Nanobody variants against UPF0235 protein EHM70_12450

The starting design was a 116-residue nanobody (VHH) that lay against the strands and neighbouring loops of its target, UPF0235 protein EHM70_12450 from Chloroflexota. Binding was never measured; all structures and outcomes here were computed by a structure prediction model.

Target sequence: MKGAALAVRVTPRASRNEIVEVLTDGTVKVRLTAPPVEGKANDALVDFLSNVLEVPPSRIEIVAGSTGRDKLVSIIDMDAETVHAKILQHLS

Starting design: QLQLVESGGGLVQAGGSMRLSCAASGSISGYFMGWHRQAPGKQRELVAAILGTTPFYDDSVKGRFTISRDNTKNTVYLQMNSLKVEDTAVYYCARFRPFFTLNDYWGQGTQVTVSS

The predicted pose of the binder on its target:
């Protein structure tokens, strides 16, 4: 089964949804317009990554860190190399 | 071929503590290291992972479990406090990297049994 794991660091209440940078340890820094309230940031992250990776939201799951800014995200049915390339294509 | 060997499991009373270790036969630097568990009749689930110094926890164990690593010993630890009967499972160590397959290498598992 193809899949990837991403460490994602979220900054909520931003002016726009964007991928800010990929750190040397592989952490993907993301800004989201959503507030940090009751899973809204999590829902926004899944929707944002769904658009970036061009996959349905059902292939994206936050598997750890759901209540913090540092999140571990699983993407299924897309190989990690493709995920990485799509992330890099969307750096602002 | 990397080998991961878990140790430290056993029987413990509810409310007790236990520390699991995972010794790697090669370098773990630059990789996610993680602990998964599988209870009878259930799917294997992520318990904790660590990348660099940043830990990640499943909500069910946050505040009770602490993952750590010692890259110089190629060893990963899981400190389990305030254990519950629901924590009973086989615990597996795993290595994987960002932007790669989720489960690069697995250990054979160590049984943790929490009695009431």
């Amino acid at each position: 089964m193809k899949g990837a794991a991403l460490a994602v660091r979220v900054t909520p209440r931003a002016s726009r949804n964007e991928i800010v940078e990929v750190l040397t340890d592989g952490t993907v820094k993301v800004r989201l317009t959503a507030p940090p309230v009751e899973g809204k940031a999590n829902d926004a992250l899944v929707d944002f990554l769904s658009n970036v990776l061009e996959v349905p939201p059902s292939r994206i799951e936050i598997v750890a860190g759901s209540t913090g800014r540092d999140k571990l995200v699983s993407i299924i049915d897309m190989d990690a190399e493709t995920v990485h390339a799509k992330i890099l294509q969307h750096l602002s | 071929q990397l080998q991961l060997v878990e140790s430290g499991g056993g029987l413990v009373q509810a409310g007790g503590s236990m520390r699991l270790s995972c010794a790697a036969s090669g370098s773990i630097s630059g990789y996610f290291m993680g602990w998964h568990r599988q209870a009878p009749g259930k799917q294997r689930e992520l318990v904790a992972a660590i990348l660099g110094t940043t830990p990640f926890y499943d909500d069910s164990v946050k505040g009770r479990f602490t993952i750590s690593r010692d890259n110089t010993k190629n060893t990963v630890y899981l400190q389990m406090n305030s254990l519950k009967v629901e924590d009973t499972a086989v615990y597996y160590c795993a290595r994987f990297r960002p932007f790669f397959t989720l489960n690069d290498y697995w250990g054979q598992g160590t049984q943790v049994t929490v009695s009431s």

Residues were numbered sequentially along each chain, without an antibody scheme. The binder's CDR3 residue Phe99 made a backbone hydrogen bond with target Ala5 and nestled among target Leu6, Val22, Gly26, Val28, Val83, His84 and Ile87. In CDR2, Phe56 lay against target Ala7, Asp70, Lys71 and Leu72, Leu51 met target Asp25, Thr54 met target Asp70, and Tyr57 made a backbone hydrogen bond with target Gly65. Phe32 in CDR1 rested on target Ala7 and Leu72. From the framework, Leu46 touched target Val63, while Asp59 and Lys62 hydrogen-bonded to target Ser66 and Thr67, respectively.

Each candidate was made from, and compared with, the best binder so far, called the template.

1. Per the model, F56L/F99G probably lowered affinity for the target sharply. The candidate could not be placed reliably, so its contacts were unknown. The binder had lost two rings, one beside target Ala7 and Leu72 and one in the largely hydrophobic pocket around target Leu6. Less buried surface was a plausible cause, though the two effects could not be separated.

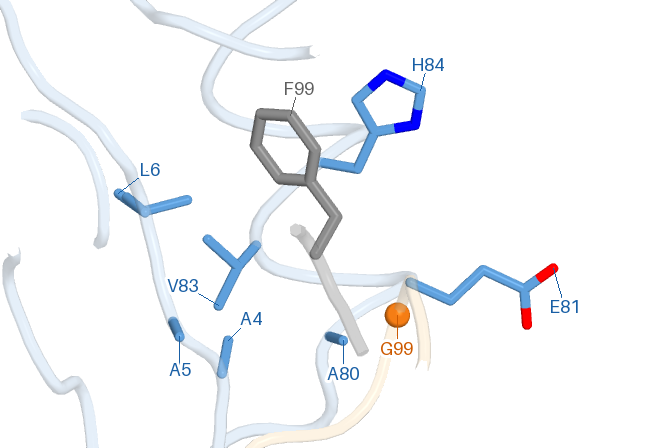
F99G laid onto the template's pose, with the old side chain gray, the new residue orange and target residues, including Leu6, Val83 and His84, blue. In every panel, a dashed line is a polar contact in that particular model; the text follows the consensus of the predictions, so the two can differ.

2. After F99Y, the binder was predicted to hold the target about as tightly as the template did. Tyrosine kept the backbone bond with target Ala5 and the contacts with Leu6, Gly26 and His84. It gave up target Val22, Val28, Val83 and Ile87 but hydrogen-bonded to the Gly26 backbone, which may have offset the lost packing. The template kept phenylalanine.

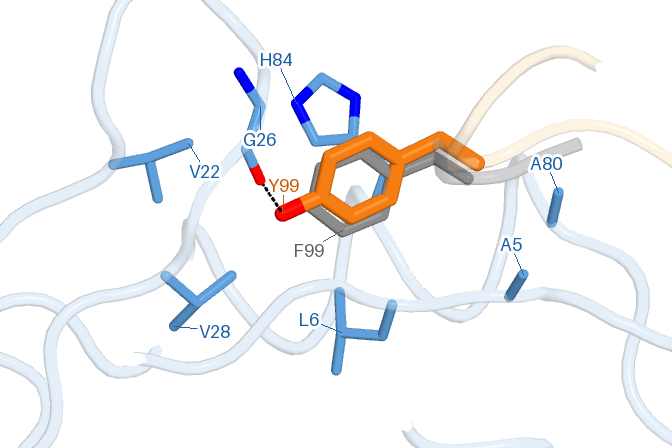
F99Y among target Ala5, Leu6, Val22, Gly26, Val28 and His84.

3. With the template as the baseline, T54Y greatly lowered predicted affinity. The small threonine in CDR2 had rested against target Asp70, and no dependable arrangement emerged with tyrosine. The site may have lacked room for an aromatic ring.

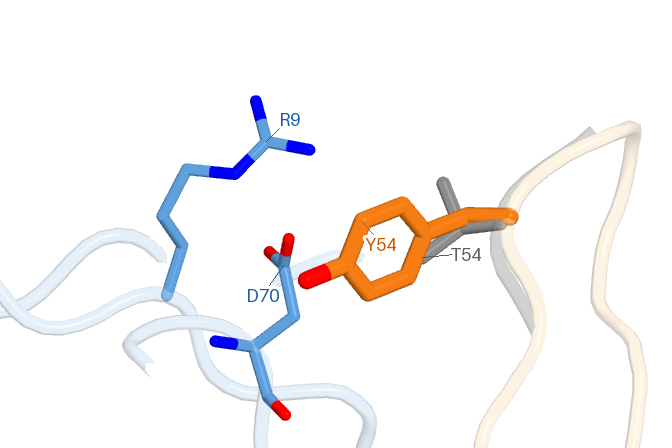
T54Y laid onto the template's pose, beside target Arg9 and Asp70.

4. According to the model, F56E probably weakened binding by a wide margin. The binder's phenylalanine had covered target Ala7, Asp70, Lys71 and Leu72, whereas the glutamate candidate had no well-defined position. Glutamate would cover the nonpolar surface poorly and bring a negative charge near target Asp70, and either could have contributed.

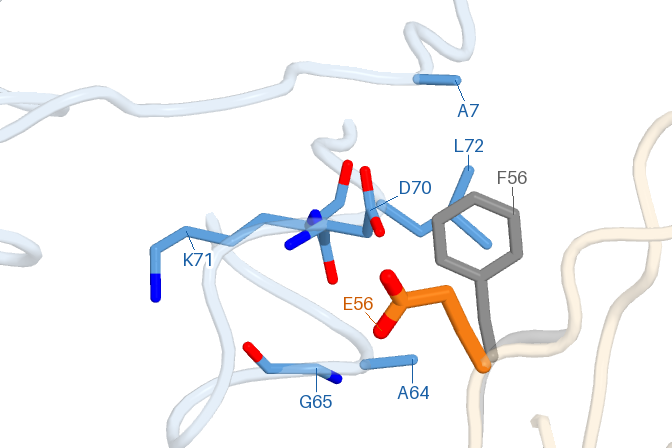
F56E laid onto the template's pose, with target Ala7, Asp70, Lys71 and Leu72.

5. After F96L/P98L, the binder was expected to hold on more loosely than the template did. In CDR3, Phe96 had made no consistent contact, and Pro98 had only grazed target Ala5, Asp25 and Gly26. The candidate's placement was uncertain, and these sparse contacts did not explain the decline. Either replacement might have altered the loop that presented the binder's Phe99.

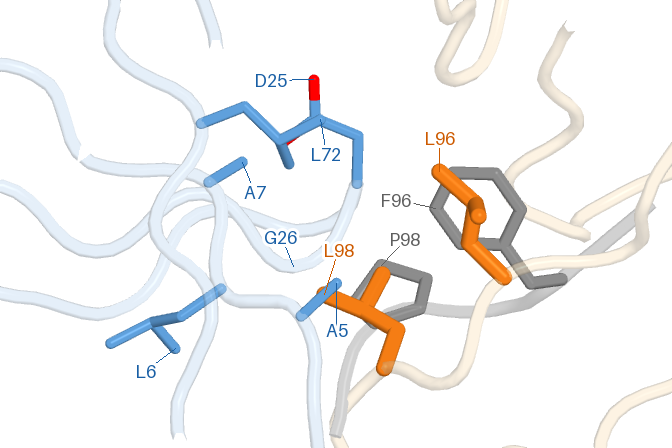
F96L/P98L near target Ala5, Ala7, Asp25, Gly26 and Leu72.

6. Relative to the template, F100G raised computed affinity substantially. This bulky CDR3 phenylalanine had merely brushed target Gly3, Ala4, Ala5 and Ala80, while glycine formed a backbone hydrogen bond with Ala5. Removing the ring and freeing the backbone probably let the loop settle against the target strand. This candidate became the template.

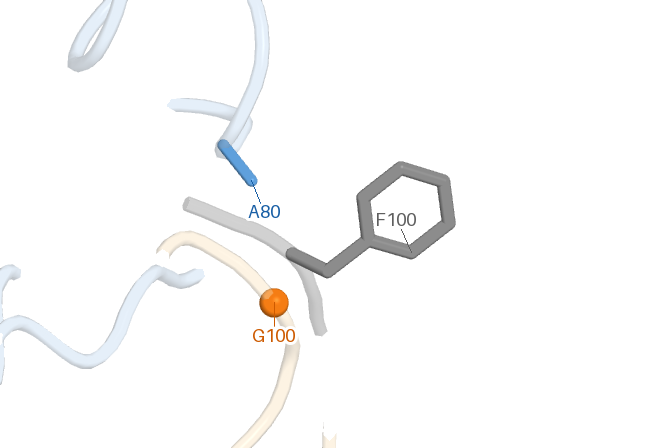
F100G beside target Ala80.

7. Per the model, L51R probably caused a large drop in affinity. Leucine in CDR2 had leaned on target Asp25. Arginine kept that contact and added a hydrogen bond to the Asp25 backbone, while the binder's Phe99 gained contact with target Ala80. These gains did not account for the result, although confining a long, charged side chain may have cost more than the bond returned.

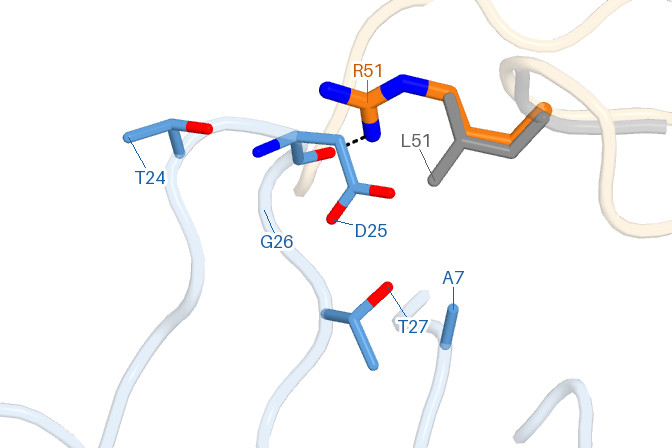
L51R with target Ala7, Thr24, Asp25, Gly26 and Thr27.

8. After F99Q, the modelled binder held the target far more loosely than the template did. The CDR3 ring had sat among target Leu6, Val22, Gly26, Val28 and His84, and with glutamine no trustworthy complex was obtained. Since tyrosine had been tolerated, the pocket appeared to accept a polar group on a ring much more readily than a flexible polar chain.

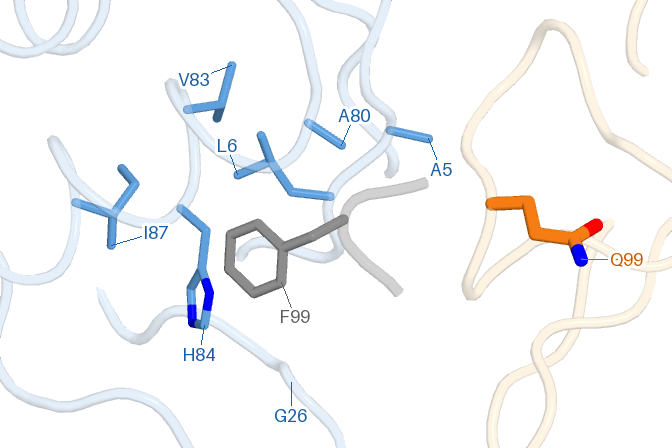
F99Q laid onto the template's pose, among target Leu6, Gly26, Val83, His84 and Ile87.

9. Against the template, F32Y lowered predicted affinity steeply. Tyrosine preserved the CDR1 contacts with target Ala7 and Leu72, reached target Leu6 and hydrogen-bonded to the Ala7 backbone. The contacts alone gave no reason for the loss. One possibility was that the extra hydroxyl crowded a site already suited to phenylalanine.

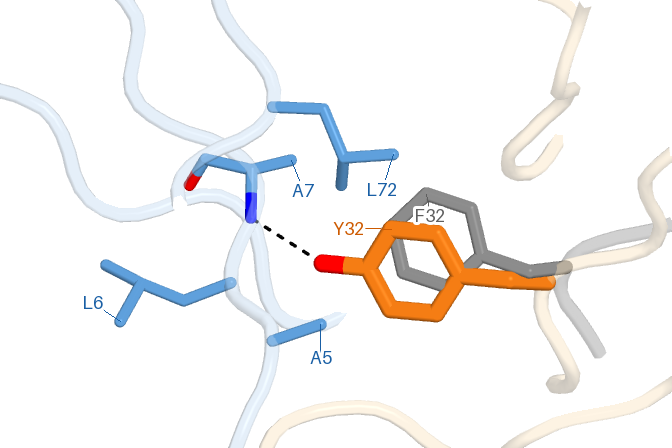
F32Y with target Ala5, Leu6, Ala7 and Leu72.

10. The model indicated that T54W probably reduced affinity severely. Where threonine had touched target Asp70, tryptophan left the binder without a credible placement. Together with the tyrosine result, this suggested that large aromatic side chains did not fit this part of CDR2.

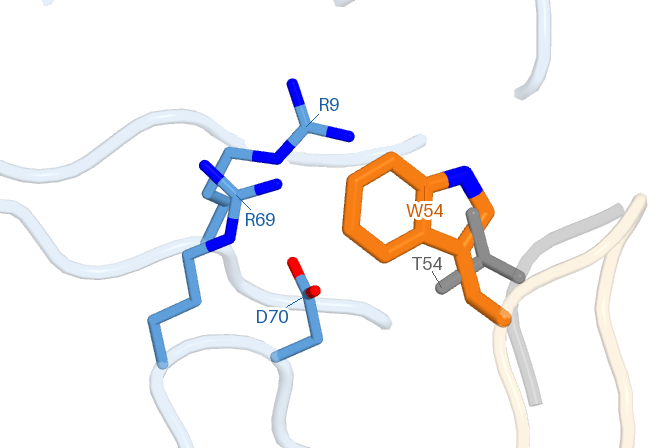
T54W near target Arg9, Arg69 and Asp70.

11. After F99Y, now alongside Gly100, the binder's predicted grip was about the same as the template's. Tyrosine retained the backbone bond with target Ala5 and the contacts with Leu6 and His84, while exchanging target Val22, Gly26 and Val28 for Ala80 and Val83. The pocket again seemed to accommodate either ring, and the replacement was not carried forward.

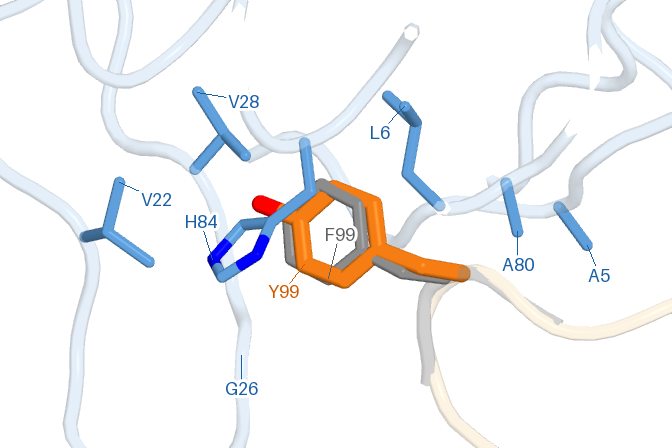
F99Y among target Leu6, Val22, Gly26, Val28, Ala80 and His84.

12. With the template as the baseline, F32W cut computed affinity heavily. Phenylalanine had fitted against target Ala7 and Leu72, but the tryptophan candidate could not be positioned with any certainty. Both larger rings had now fared poorly at this CDR1 position, consistent with a tight limit on space.

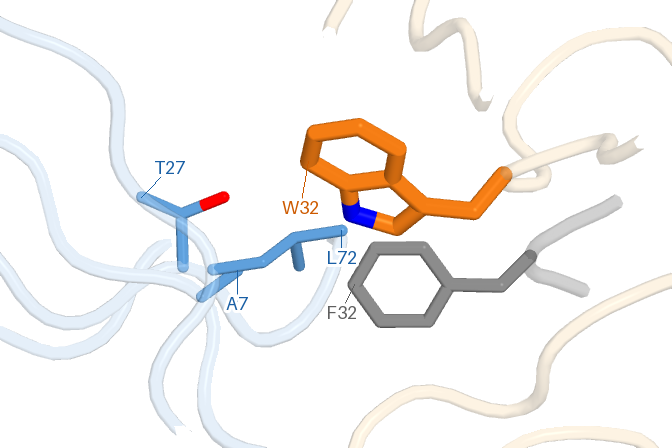
F32W with target Ala7, Thr27 and Leu72.

13. Per the model, G52S probably boosted affinity for the target. Glycine in CDR2 had made no lasting contact, and serine lightly touched target Asp25. Elsewhere, the binder's Leu102 shifted its contact from target Ala5 to Gly3. Such small changes did not clearly explain the gain, though serine may have steadied CDR2. This candidate became the template.

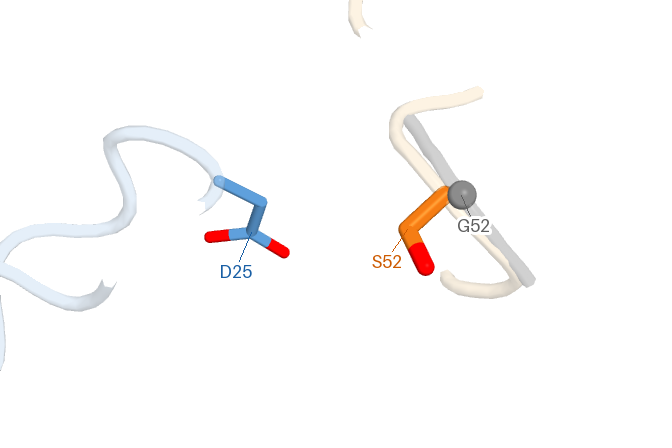
G52S beside target Asp25.

14. After G100P, the binder was predicted to hold on much more loosely than the template did. In this template, glycine only skimmed target Gly3, Ala4 and Ala80, and proline made similarly faint contact with Gly3, Ala5 and Ala80. However, the binder's Phe99 lost its backbone bond with target Ala5, and its Leu102 lost contact with target Gly3. Proline's rigid ring probably kept CDR3 from following the target strand.

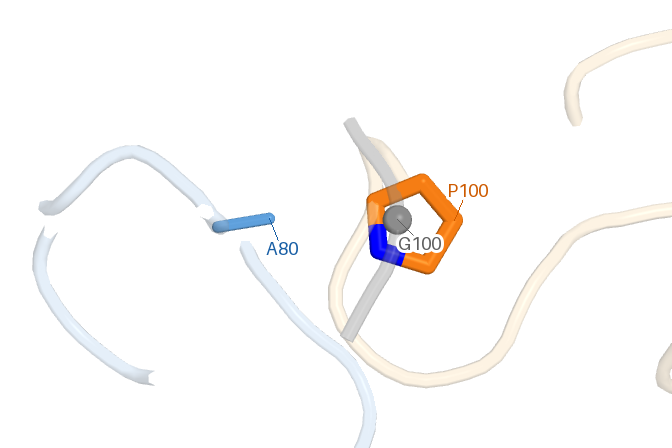
G100P beside target Ala80.

15. Compared with the template, F56A lowered modelled affinity by a large amount. A methyl group replaced the CDR2 ring that had spanned target Ala7, Asp70, Lys71 and Leu72, and the binder's position became unresolved. Because alanine added no charge, loss of the ring was the simplest explanation shared with the glutamate candidate.

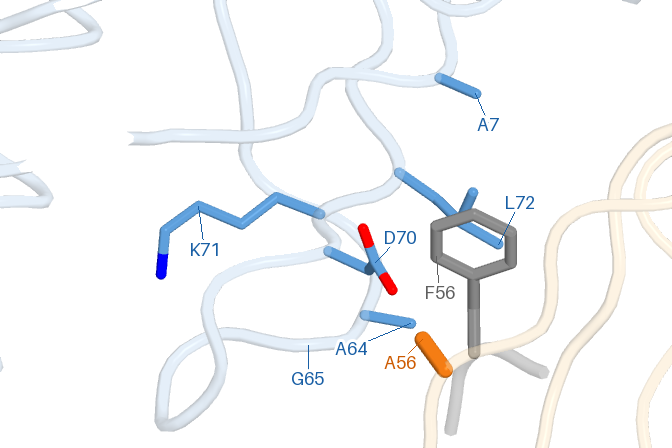
F56A laid onto the template's pose, with target Ala7, Asp70, Lys71 and Leu72.

16. According to the model, Y57L/L102F probably strengthened binding. In CDR2, leucine kept tyrosine's backbone bond with target Gly65. In CDR3, Leu102 had rested only on target Gly3, whereas phenylalanine reached target Met1, Ala4, Ala5, Val63, Leu72 and Ser74. The binder's Phe96 also came to lie against target Ala5. The broader nonpolar contact offered a plausible explanation, but neither replacement was tested alone. Both were carried forward.

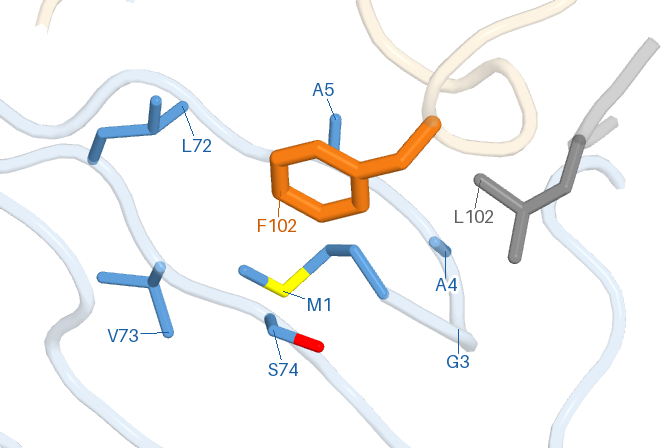
L102F with the previous binder laid onto the new pose, near target Met1, Gly3, Ala4, Ala5, Leu72 and Ser74.

The best design overall was candidate 16, which carried G52S/Y57L/F100G/L102F. It was predicted to bind far better than the starting design, and its interface was modelled with confidence. In it, the binder's Ser52 sat against target Asp25, and both Phe99 and Gly100 made backbone hydrogen bonds with target Ala5.

Final design: QLQLVESGGGLVQAGGSMRLSCAASGSISGYFMGWHRQAPGKQRELVAAILSTTPFLDDSVKGRFTISRDNTKNTVYLQMNSLKVEDTAVYYCARFRPFGTFNDYWGQGTQVTVSS

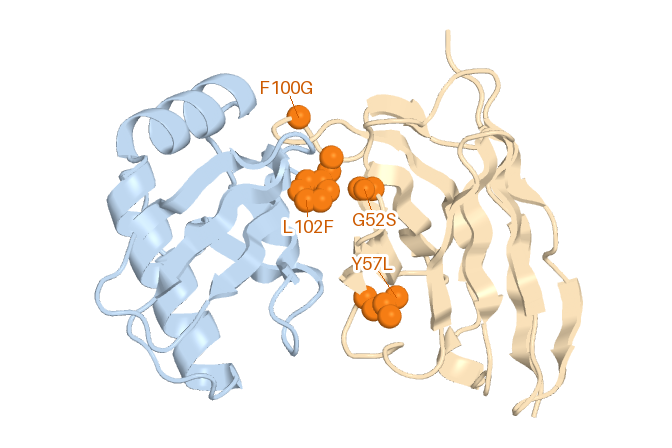
The whole final complex, with the target pale blue, the binder pale orange and the side chains that differ from the starting design as orange spheres.

Overall, the predictions favored a binder that set aromatic rings on the target's nonpolar surfaces and paired its CDR3 backbone with target Ala5. Binder positions 32 and 56 did best with phenylalanine over target Ala7 and Leu72, and position 99 took phenylalanine or tyrosine in the pocket by target Leu6 and His84. Small residues were preferred nearby in the binder: glycine at 100, serine at 52 and threonine at 54. Phenylalanine at 102, reaching toward target Val63 and Leu72, was favored in combination with leucine at 57. The predictions argued against larger rings at 32, arginine in place of leucine at 51, bulky aromatics at 54, removal of the ring at 56 or 99, and proline or phenylalanine at 100. They also favored leaving the binder's Phe96 and Pro98 pair intact. Added hydrogen bonds from the residues tried at 32, 51 and 99 brought no predicted gain, so fit appeared to matter more than extra polar groups.